Minibinder design against a universal stress protein from Chloroflexota

An exposed β-strand edge poses a double chemical problem: its backbone groups need hydrogen-bond partners, while the nonpolar side chains around it need a complementary surface to shield them from water. The target, a universal stress protein from Chloroflexota, presented such an edge, flanked by helices and loops.

Target sequence: MYRHILVPLDGSELAEQVLPHVHALAANEGTTKITLLRAVPPIFTTSVDYSGMLATTTEAITQMEQEALDYLKHIAKQFQSEGYEVHTEISALPPAEAIIEYAENHNVDLIVIATHGRSGLSRWVFGSVTQKVVQVAPTPVLVIRPRHDHDKS

Starting minibinder, 90 residues: HMTEEERKALVEKAMRELAEDALKVVRLLKKAGISLENAYAARGFESPDGIVGIAVVPLKDLGDTEEAVEEYLEEFKKSGDKEEMVEALR

Structure prediction before any mutation:
Amino acid sequence: MYRHILVPLDGSELAEQVLPHVHALAANEGTTKITLLRAVPPIFTTSVDYSGMLATTTEAITQMEQEALDYLKHIAKQFQSEGYEVHTEISALPPAEAIIEYAENHNVDLIVIATHGRSGLSRWVFGSVTQKVVQVAPTPVLVIRPRHDHDKS
Amino acid sequence: HMTEEERKALVEKAMRELAEDALKVVRLLKKAGISLENAYAARGFESPDGIVGIAVVPLKDLGDTEEAVEEYLEEFKKSGDKEEMVEALR
Repeated sequence: MYRHILVPLDGSELAEQVLPHVHALAANEGTTKITLLRAVPPIFTTSVDYSGMLATTTEAITQMEQEALDYLKHIAKQFQSEGYEVHTEISALPPAEAIIEYAENHNVDLIVIATHGRSGLSRWVFGSVTQKVVQVAPTPVLVIRPRHDHDKS
Repeated sequence: HMTEEERKALVEKAMRELAEDALKVVRLLKKAGISLENAYAARGFESPDGIVGIAVVPLKDLGDTEEAVEEYLEEFKKSGDKEEMVEALR
């Protein structure tokens, strides 16, 4: 059984399609830890500044981090209500780096991640974040290719 | 520095290890009634010189051949790691 599952999320409904898989893998015996991770890298602008734009950049970054944390806490409450040990984590690193660094330093033994790919292409075609994670991460990776709404019908 | 034979052996080892991990996932997902059609197990592998590549297995394919794959892995365990290691490095 897995002891620590890392679940990167980006706030999209597509990424959340991994959550049923996480439930199935975690075993609700209370021995599996789930970490929900979201990368919120700083946004830098190189364009011409507008009045007030630079003054609100720090506040915008803080707001984005708070919104990401609130989002993760909302997902975490659903798992916690079912008896899972769930943690939330925000990272300022780019997404792949955030996932890899966390997995290397926190005894993660499985990563469960959604990826986007083109329908009808090779089964090996992953999005750039997922490909980087698979190449470098210290654990097996379960990759879920999300279904879009019309594919569900 | 890596020979073609050493590269092939590394890939085969990575695929066996991935299959073992993937079988655990397949069994848990089937028990929960979760579809395998959009799921893949993947793992990176590396040589002493650095990362060499990735191994990927579609879980639907593994689920369709679960018994045969399990039998193969059990036969490998009986044959011993030393013999397989020597074969893989040639």

The binder's first strand and adjoining loop paired with the target backbone at Val141, Val143 and Arg145. Its first helix lay against target His21, Ala24 and Leu25, and its second strand met target Trp124, Phe126 and Val134. All structures and changes in binding were computed, not measured. Each variant was made from the best design so far and compared with it.

(1) The first variant combined L29S, N38M, A39L and I51S. Binder Leu29, in the first helix, had rested on target His21, and loop residue Asn38 had paired with the backbone of target Arg145. In the binder's strands, Ala39 had grazed the target's edge and Ile51 had made no lasting contact. Predicted binding was greatly reduced. Ser29 lost the contact, Met38 kept the backbone bond, and Leu39 reached target His21 and Ile144. Lost nonpolar cover or crowding beside the paired strands may have been responsible.

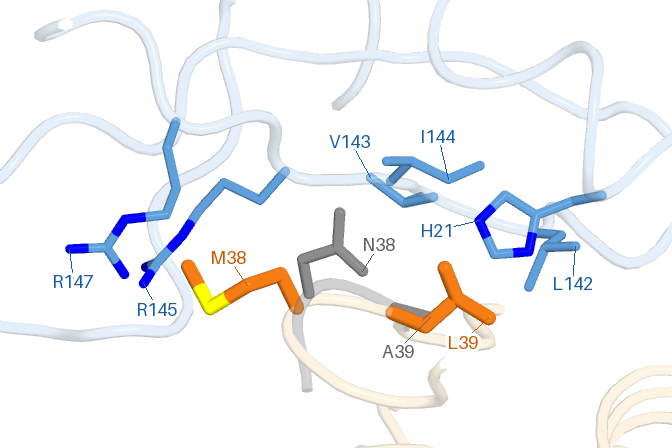
Binder mutations N38M and A39L near target His21, Ile144 and Arg145, with old side chains in gray, new ones in orange and target residues in blue. Dashes in these pictures mark polar contacts in a single prediction; some don't hold up in repeat predictions, and the text doesn't count them.

(2) I34R altered a binder loop residue that had touched target Pro20 and His21, while G44Y replaced a first-strand glycine bonded to the backbone of target Val134. The predicted effect was strongly negative. Arg34 retained only target Pro20, and Tyr44 lost the backbone bond and leaned on target Gln135, which exchanged binder Ile54 for Leu89. Either the added charge or disturbed backbone pairing could explain the loss.

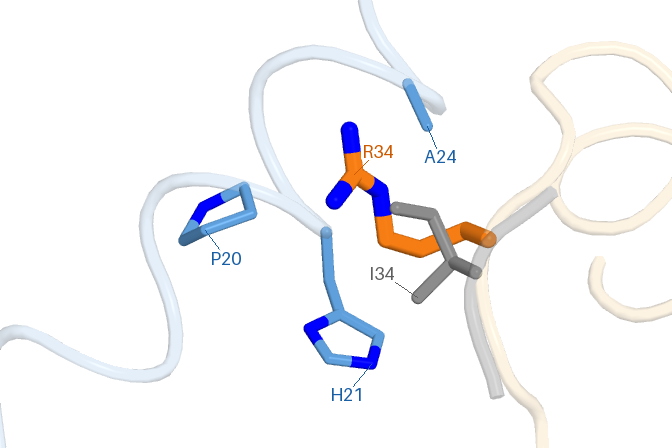
Binder mutation I34R beside target Pro20, His21 and Ala24.

(3) I34H changed the same loop contact with target Pro20 and His21, and L59G removed a binder side chain that had only brushed target Leu142. This variant was a far poorer predicted binder. It could not be placed reliably on the target, so contacts offered no explanation. Histidine may have been too polar, or glycine may have loosened the binder's fold.

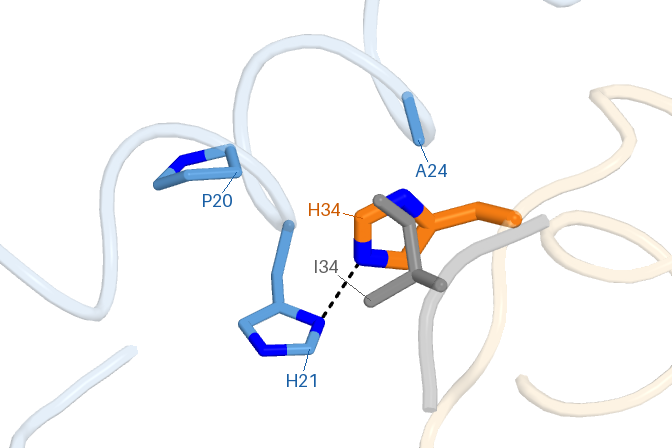
Binder mutation I34H with target Pro20, His21 and Ala24.

(4) L29A, A42I, R43M and D61A were introduced together. Binder Ala42 had sat against target Val134 while hydrogen-bonding to the Val141 backbone. Binder Leu29 and Arg43 had touched target His21 and Pro140, respectively, and Asp61 had skimmed target Arg123. The variant underperformed severely in silico, and its binding position was uncertain. A branched isoleucine might not have fitted where alanine approached the target so closely, although the other mutations could have contributed.

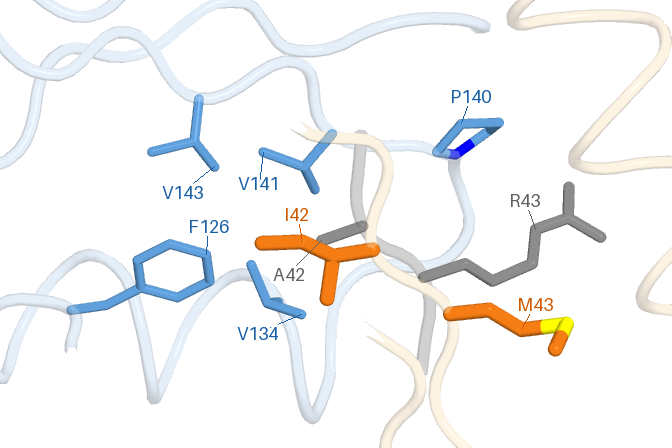
Binder mutations A42I and R43M, superimposed on the earlier design's pose, near target Val134, Pro140 and Val141.

(5) L29A and I34V shortened two binder side chains that had shared target His21, with Ile34 also touching target Pro20. Predicted binding improved, and this became the best design so far. Ala29 only grazed target Ala24, whereas Val34 contacted target Pro20, His21 and Ala24. Binder Ser35 gained a backbone hydrogen bond to target His21, and binder Lys24 and Tyr40 reached target Tyr2 and Arg145, respectively. Together, the smaller side chains may have let the loop settle closer to the target helix.

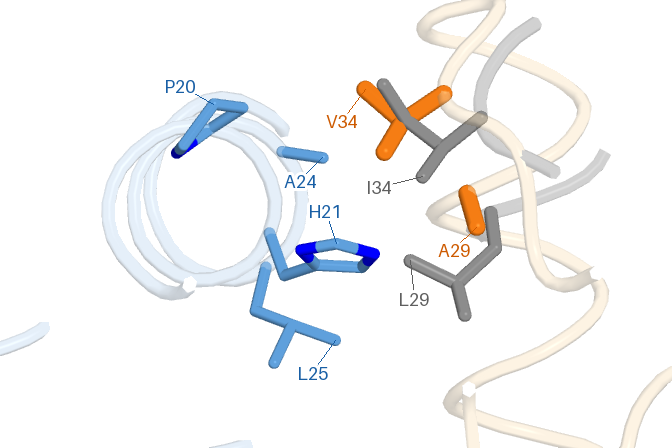
Binder mutations I34V and L29A beside target Pro20, His21, Ala24 and Leu25.

(6) A29L restored leucine where alanine had lightly touched target Ala24. It was paired with R43H, at a first-strand arginine that had bonded to the backbone of target Pro138 and lain against Thr139 and Pro140. The predicted effect was negative. His43 kept that packing but bonded to target Thr139 instead. Leu29 regained target His21, while the binder lost its Ser35 hydrogen bond, its Val34 contact with target Ala24 and its Val52 contact with target Gln135. Leucine may have displaced the loop, though its effect was not separated from that of histidine.

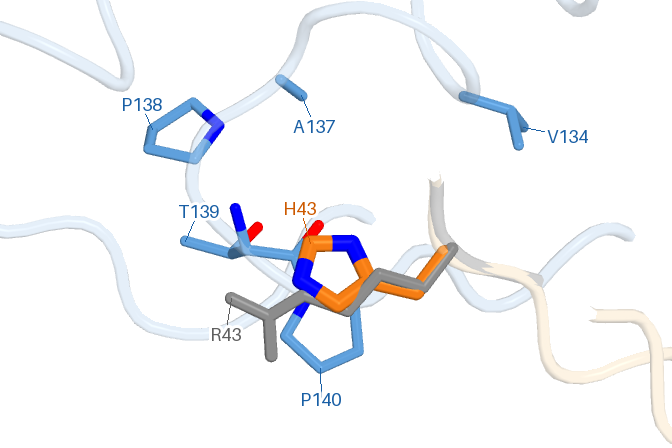
Binder mutation R43H near target Pro138, Thr139 and Pro140.

(7) A41G, A42S and R43K changed consecutive first-strand residues, accompanied by L59D. Binder Ala41 and Leu59 had made glancing contacts with the target strand, Ala42 had nestled against target Phe126 and Val134, and Arg43 had covered target Thr139 and Pro140. Predicted binding fell sharply, and no dependable complex emerged. Glycine could have destabilized the strand, and serine or aspartate could have been costly to bury against nonpolar groups.

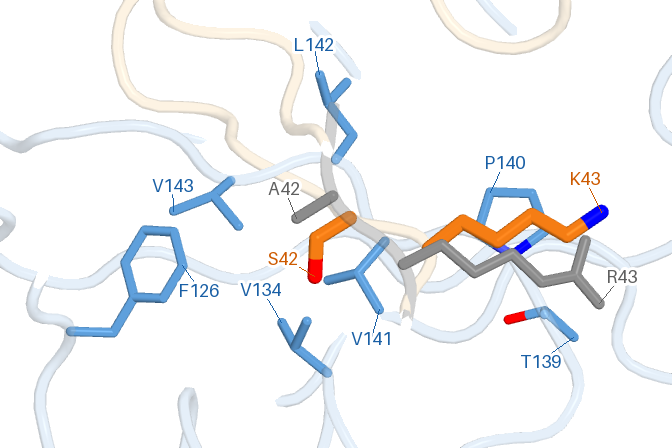
Binder mutations A42S and R43K, overlaid on the earlier design's pose, with target Phe126, Val134, Thr139 and Pro140.

(8) Y40I and A42Y moved an aromatic ring along the binder's first strand. Tyr40 had contacted target Trp124 and Arg145, and Ala42 had faced target Phe126 and Val134. The result was a much poorer predicted binder. Both positions kept their backbone bonds, Ile40 lost target Arg145, and Tyr42 added target Val143. Despite some new contacts elsewhere, binder Gly44 lost its bond to target Val134, suggesting that the ring had wedged the backbones apart.

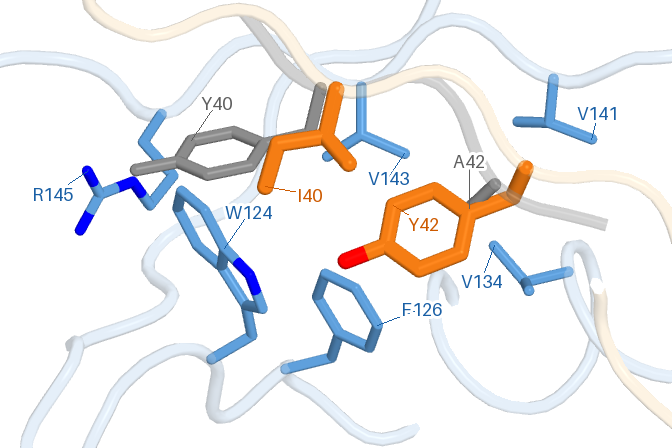
Binder mutations A42Y and Y40I among target Trp124, Phe126, Val134 and Val143.

(9) N38S, A42K, R43E and E84K redistributed the binder's charges. Asn38 had paired with target Arg145, Ala42 and Arg43 had lain against target Val134 and Pro140, respectively, and Glu84 had touched target Ser122. The variant underperformed by a wide margin in silico. Its placement was unreliable, but a lysine directed into nonpolar surroundings was one plausible cause.

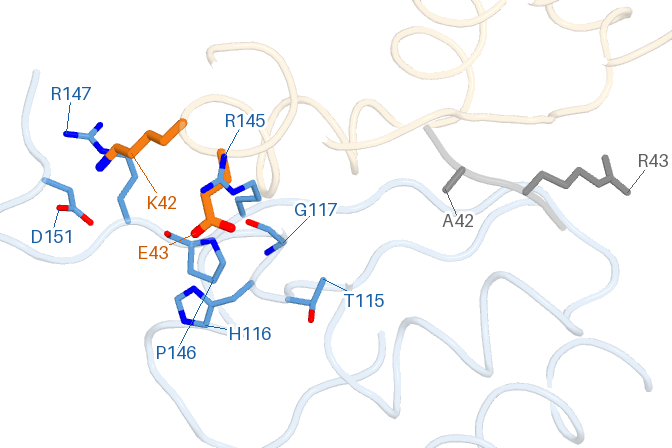
Binder mutations A42K and R43E, laid onto the earlier design's pose, with target Thr115, His116, Arg145 and Arg147.

(10) A29L and R43H returned, now with A41L and V56I. Binder Ala29 and Ala41 had scarcely reached the target, Arg43 had engaged its Pro138–Pro140 loop, and second-strand Val56 had met target Trp124 and Phe126. This variant outperformed the best design so far in silico and replaced it. Leu41 covered target Pro140 and Leu142, Ile56 kept both aromatic partners, and Leu29 and His43 made the contacts seen in variant 6. Binder Asp21, Lys24 and Val34 lost some packing. Because only A41L and V56I distinguished this design from variant 6, that pair accounted for the reversal, probably by burying more nonpolar surface.

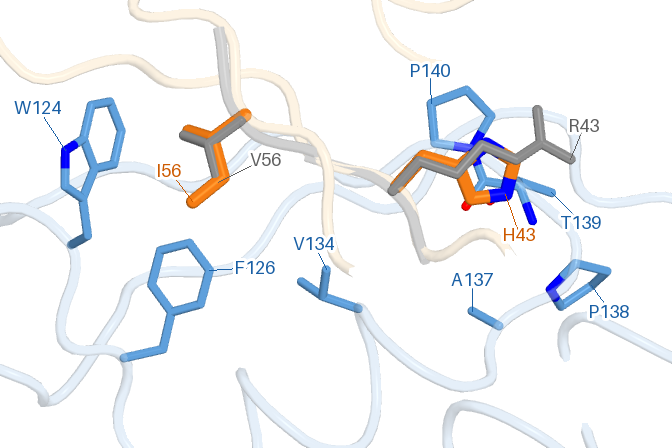
Binder mutations R43H and V56I with target Trp124, Phe126, Thr139 and Pro140.

(11) L18F, L29K, A42R and L89P spanned the binder. Leu18 had brushed target Pro140, Leu29 had covered target His21, Ala42 had met target Phe126 and Val134, and Leu89 had touched target Gln135. The predicted effect was strongly negative, with no trustworthy binding geometry. Arginine's size and charge probably suited the space around Ala42 poorly, although its contribution was not isolated.

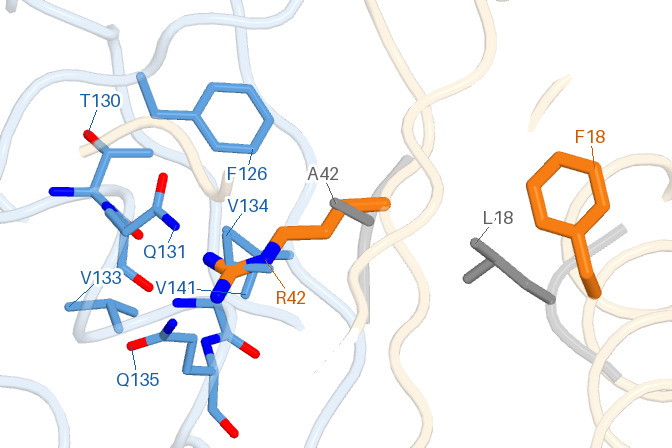
Binder mutations A42R and L18F, superimposed on the earlier design's pose, with target Phe126, Val134 and Val141.

(12) The next variant carried A32F, E37D, N38Y and Y40F. Binder Ala32, in the first helix, had touched target Ala24, Glu37 had lacked a stable partner, and Asn38 and Tyr40 had paired with the target backbone. Predicted binding was essentially unchanged, and the mutations were not retained. Phe32 extended to target Ala27, Tyr38 reached target Arg147, which Asp37 only grazed, and Phe40 kept target Trp124. Strand pairing survived, suggesting that these positions had room for rings but gained little from them.

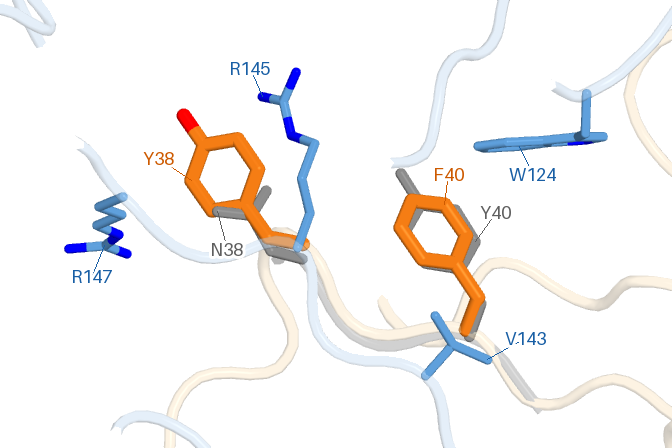
Binder mutations N38Y and Y40F near target Trp124, Val143, Arg145 and Arg147.

(13) N38D, L41F, A42F and I54L were then combined. Binder Asn38 had engaged target Arg145, Leu41 had covered target Pro140 and Leu142, and Ala42 and Ile54 had shared target Val134. Predicted binding was greatly reduced. Asp38 formed a salt bridge with target Arg147, Phe41 added target Leu110, and Phe42 added target Trp124 and Val143. However, Leu54 lost target Gln135, the binder helix lost some packing, and the Gly44 backbone bond disappeared, as in variant 8. Bulk at position 42 again seemed to gain local contacts at the expense of overall fit.

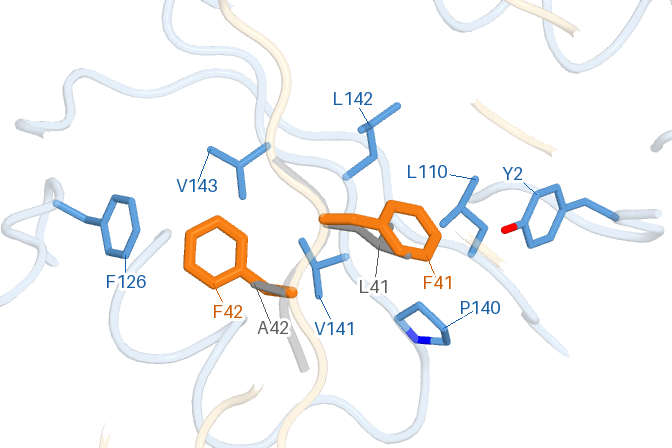
Binder mutations A42F and L41F among target Leu110, Phe126, Pro140, Leu142 and Val143.

(14) G53V and I54V altered the binder's second strand, where Gly53 had no persistent target contact and Ile54 had rested on target Val134 and Gln135. The variant was a poorer predicted binder. Val53 gained no partner, Val54 kept only target Val134, and binder Asn38 lost a hydrogen bond to target Arg145. The shorter side chain may have covered the target helix less well, or Val53 may have strained the binder's fold.

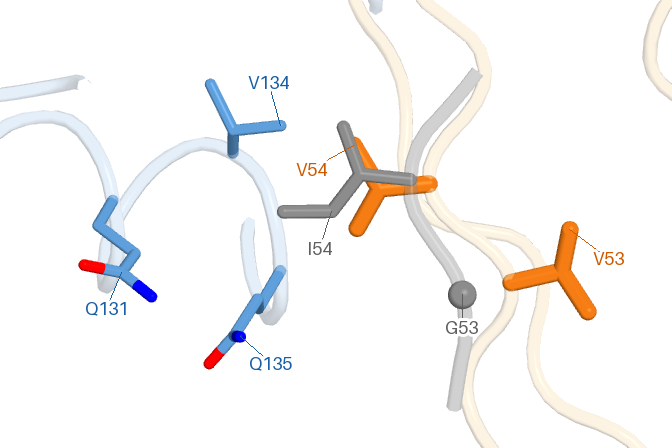
Binder mutations I54V and G53V beside target Gln131, Val134 and Gln135.

(15) T3S and I51T, at binder positions without lasting target contacts, accompanied H43Q and I56V. His43 had bonded to the backbone of target Thr139, and Ile56 had lain against target Trp124 and Phe126. The predicted effect was roughly neutral, so the best design so far stood. Gln43 lost the hydrogen bond but kept its packing, Val56 met both rings, and binder Val52 gained target Gln135. Tolerance of valine at position 56 suggested that Leu41 had mattered more in variant 10.

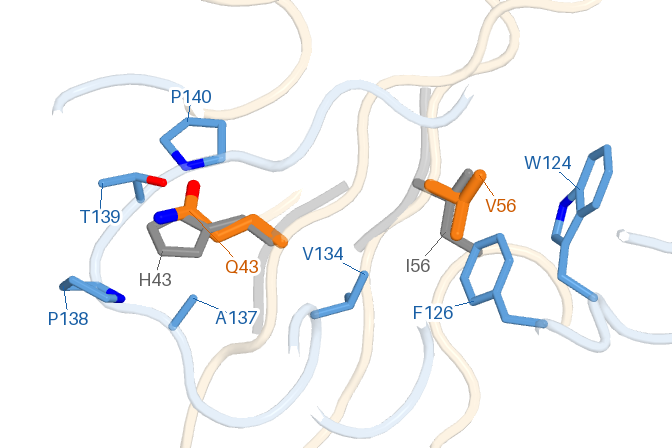
Binder mutations H43Q and I56V with target Trp124, Phe126, Thr139 and Pro140.

(16) S35D and V52P changed a binder loop residue and a second-strand residue that had just reached target His21 and Gln135, respectively. Predicted binding stayed about the same, and neither mutation was kept. Asp35 formed a salt bridge with target Arg147, while Pro52 remained marginal. The ion pair may have been too exposed to water to add much.

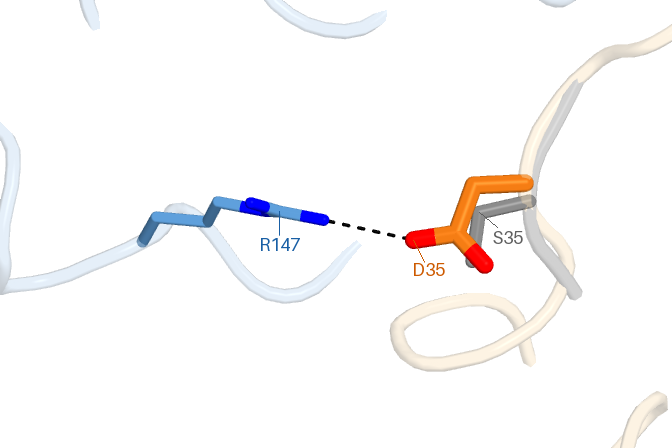
Binder mutation S35D near target Arg147.

Variant 10 was the best design overall, a far better predicted binder than the start, with a confidently modelled interface. It carried I34V, A41L, R43H and V56I, position 29 having returned to leucine.

Final sequence: HMTEEERKALVEKAMRELAEDALKVVRLLKKAGVSLENAYLAHGFESPDGIVGIAIVPLKDLGDTEEAVEEYLEEFKKSGDKEEMVEALR

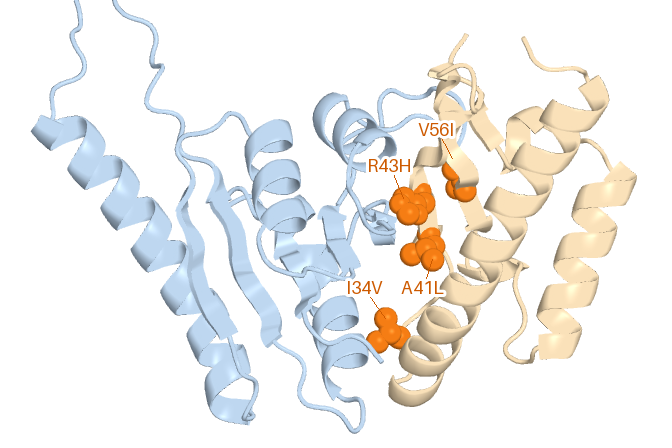
The final complex, with the target in pale blue, the binder in pale orange and side chains that differ from the start as orange spheres.

The predictions favored a binder whose backbone at positions 38, 40, 42 and 44 bonded to target Arg145, Val143, Val141 and Val134, respectively, with nonpolar packing on both sides. On one side, binder Leu41 covered target Pro140 and Leu142, while binder Val25, Leu28, Leu29, Ala32 and a compact Val34 lined the target's His21–Leu25 helix. On the other, binder Ile54 covered target Val134 and Gln135, a ring at position 40 met target Trp124, and isoleucine or valine at 56 met target Trp124 and Phe126. Binder position 43 accepted histidine or glutamine against target Thr139 and Pro140.

The predictions also favored keeping binder Ala42 and Gly44. Every variant that replaced either fared far worse, as did those with arginine or histidine at position 34, although all carried other mutations too. Extra rings and peripheral salt bridges brought no evident predicted gain, and the clearest features to avoid were bulk or charge where the two backbones came closest.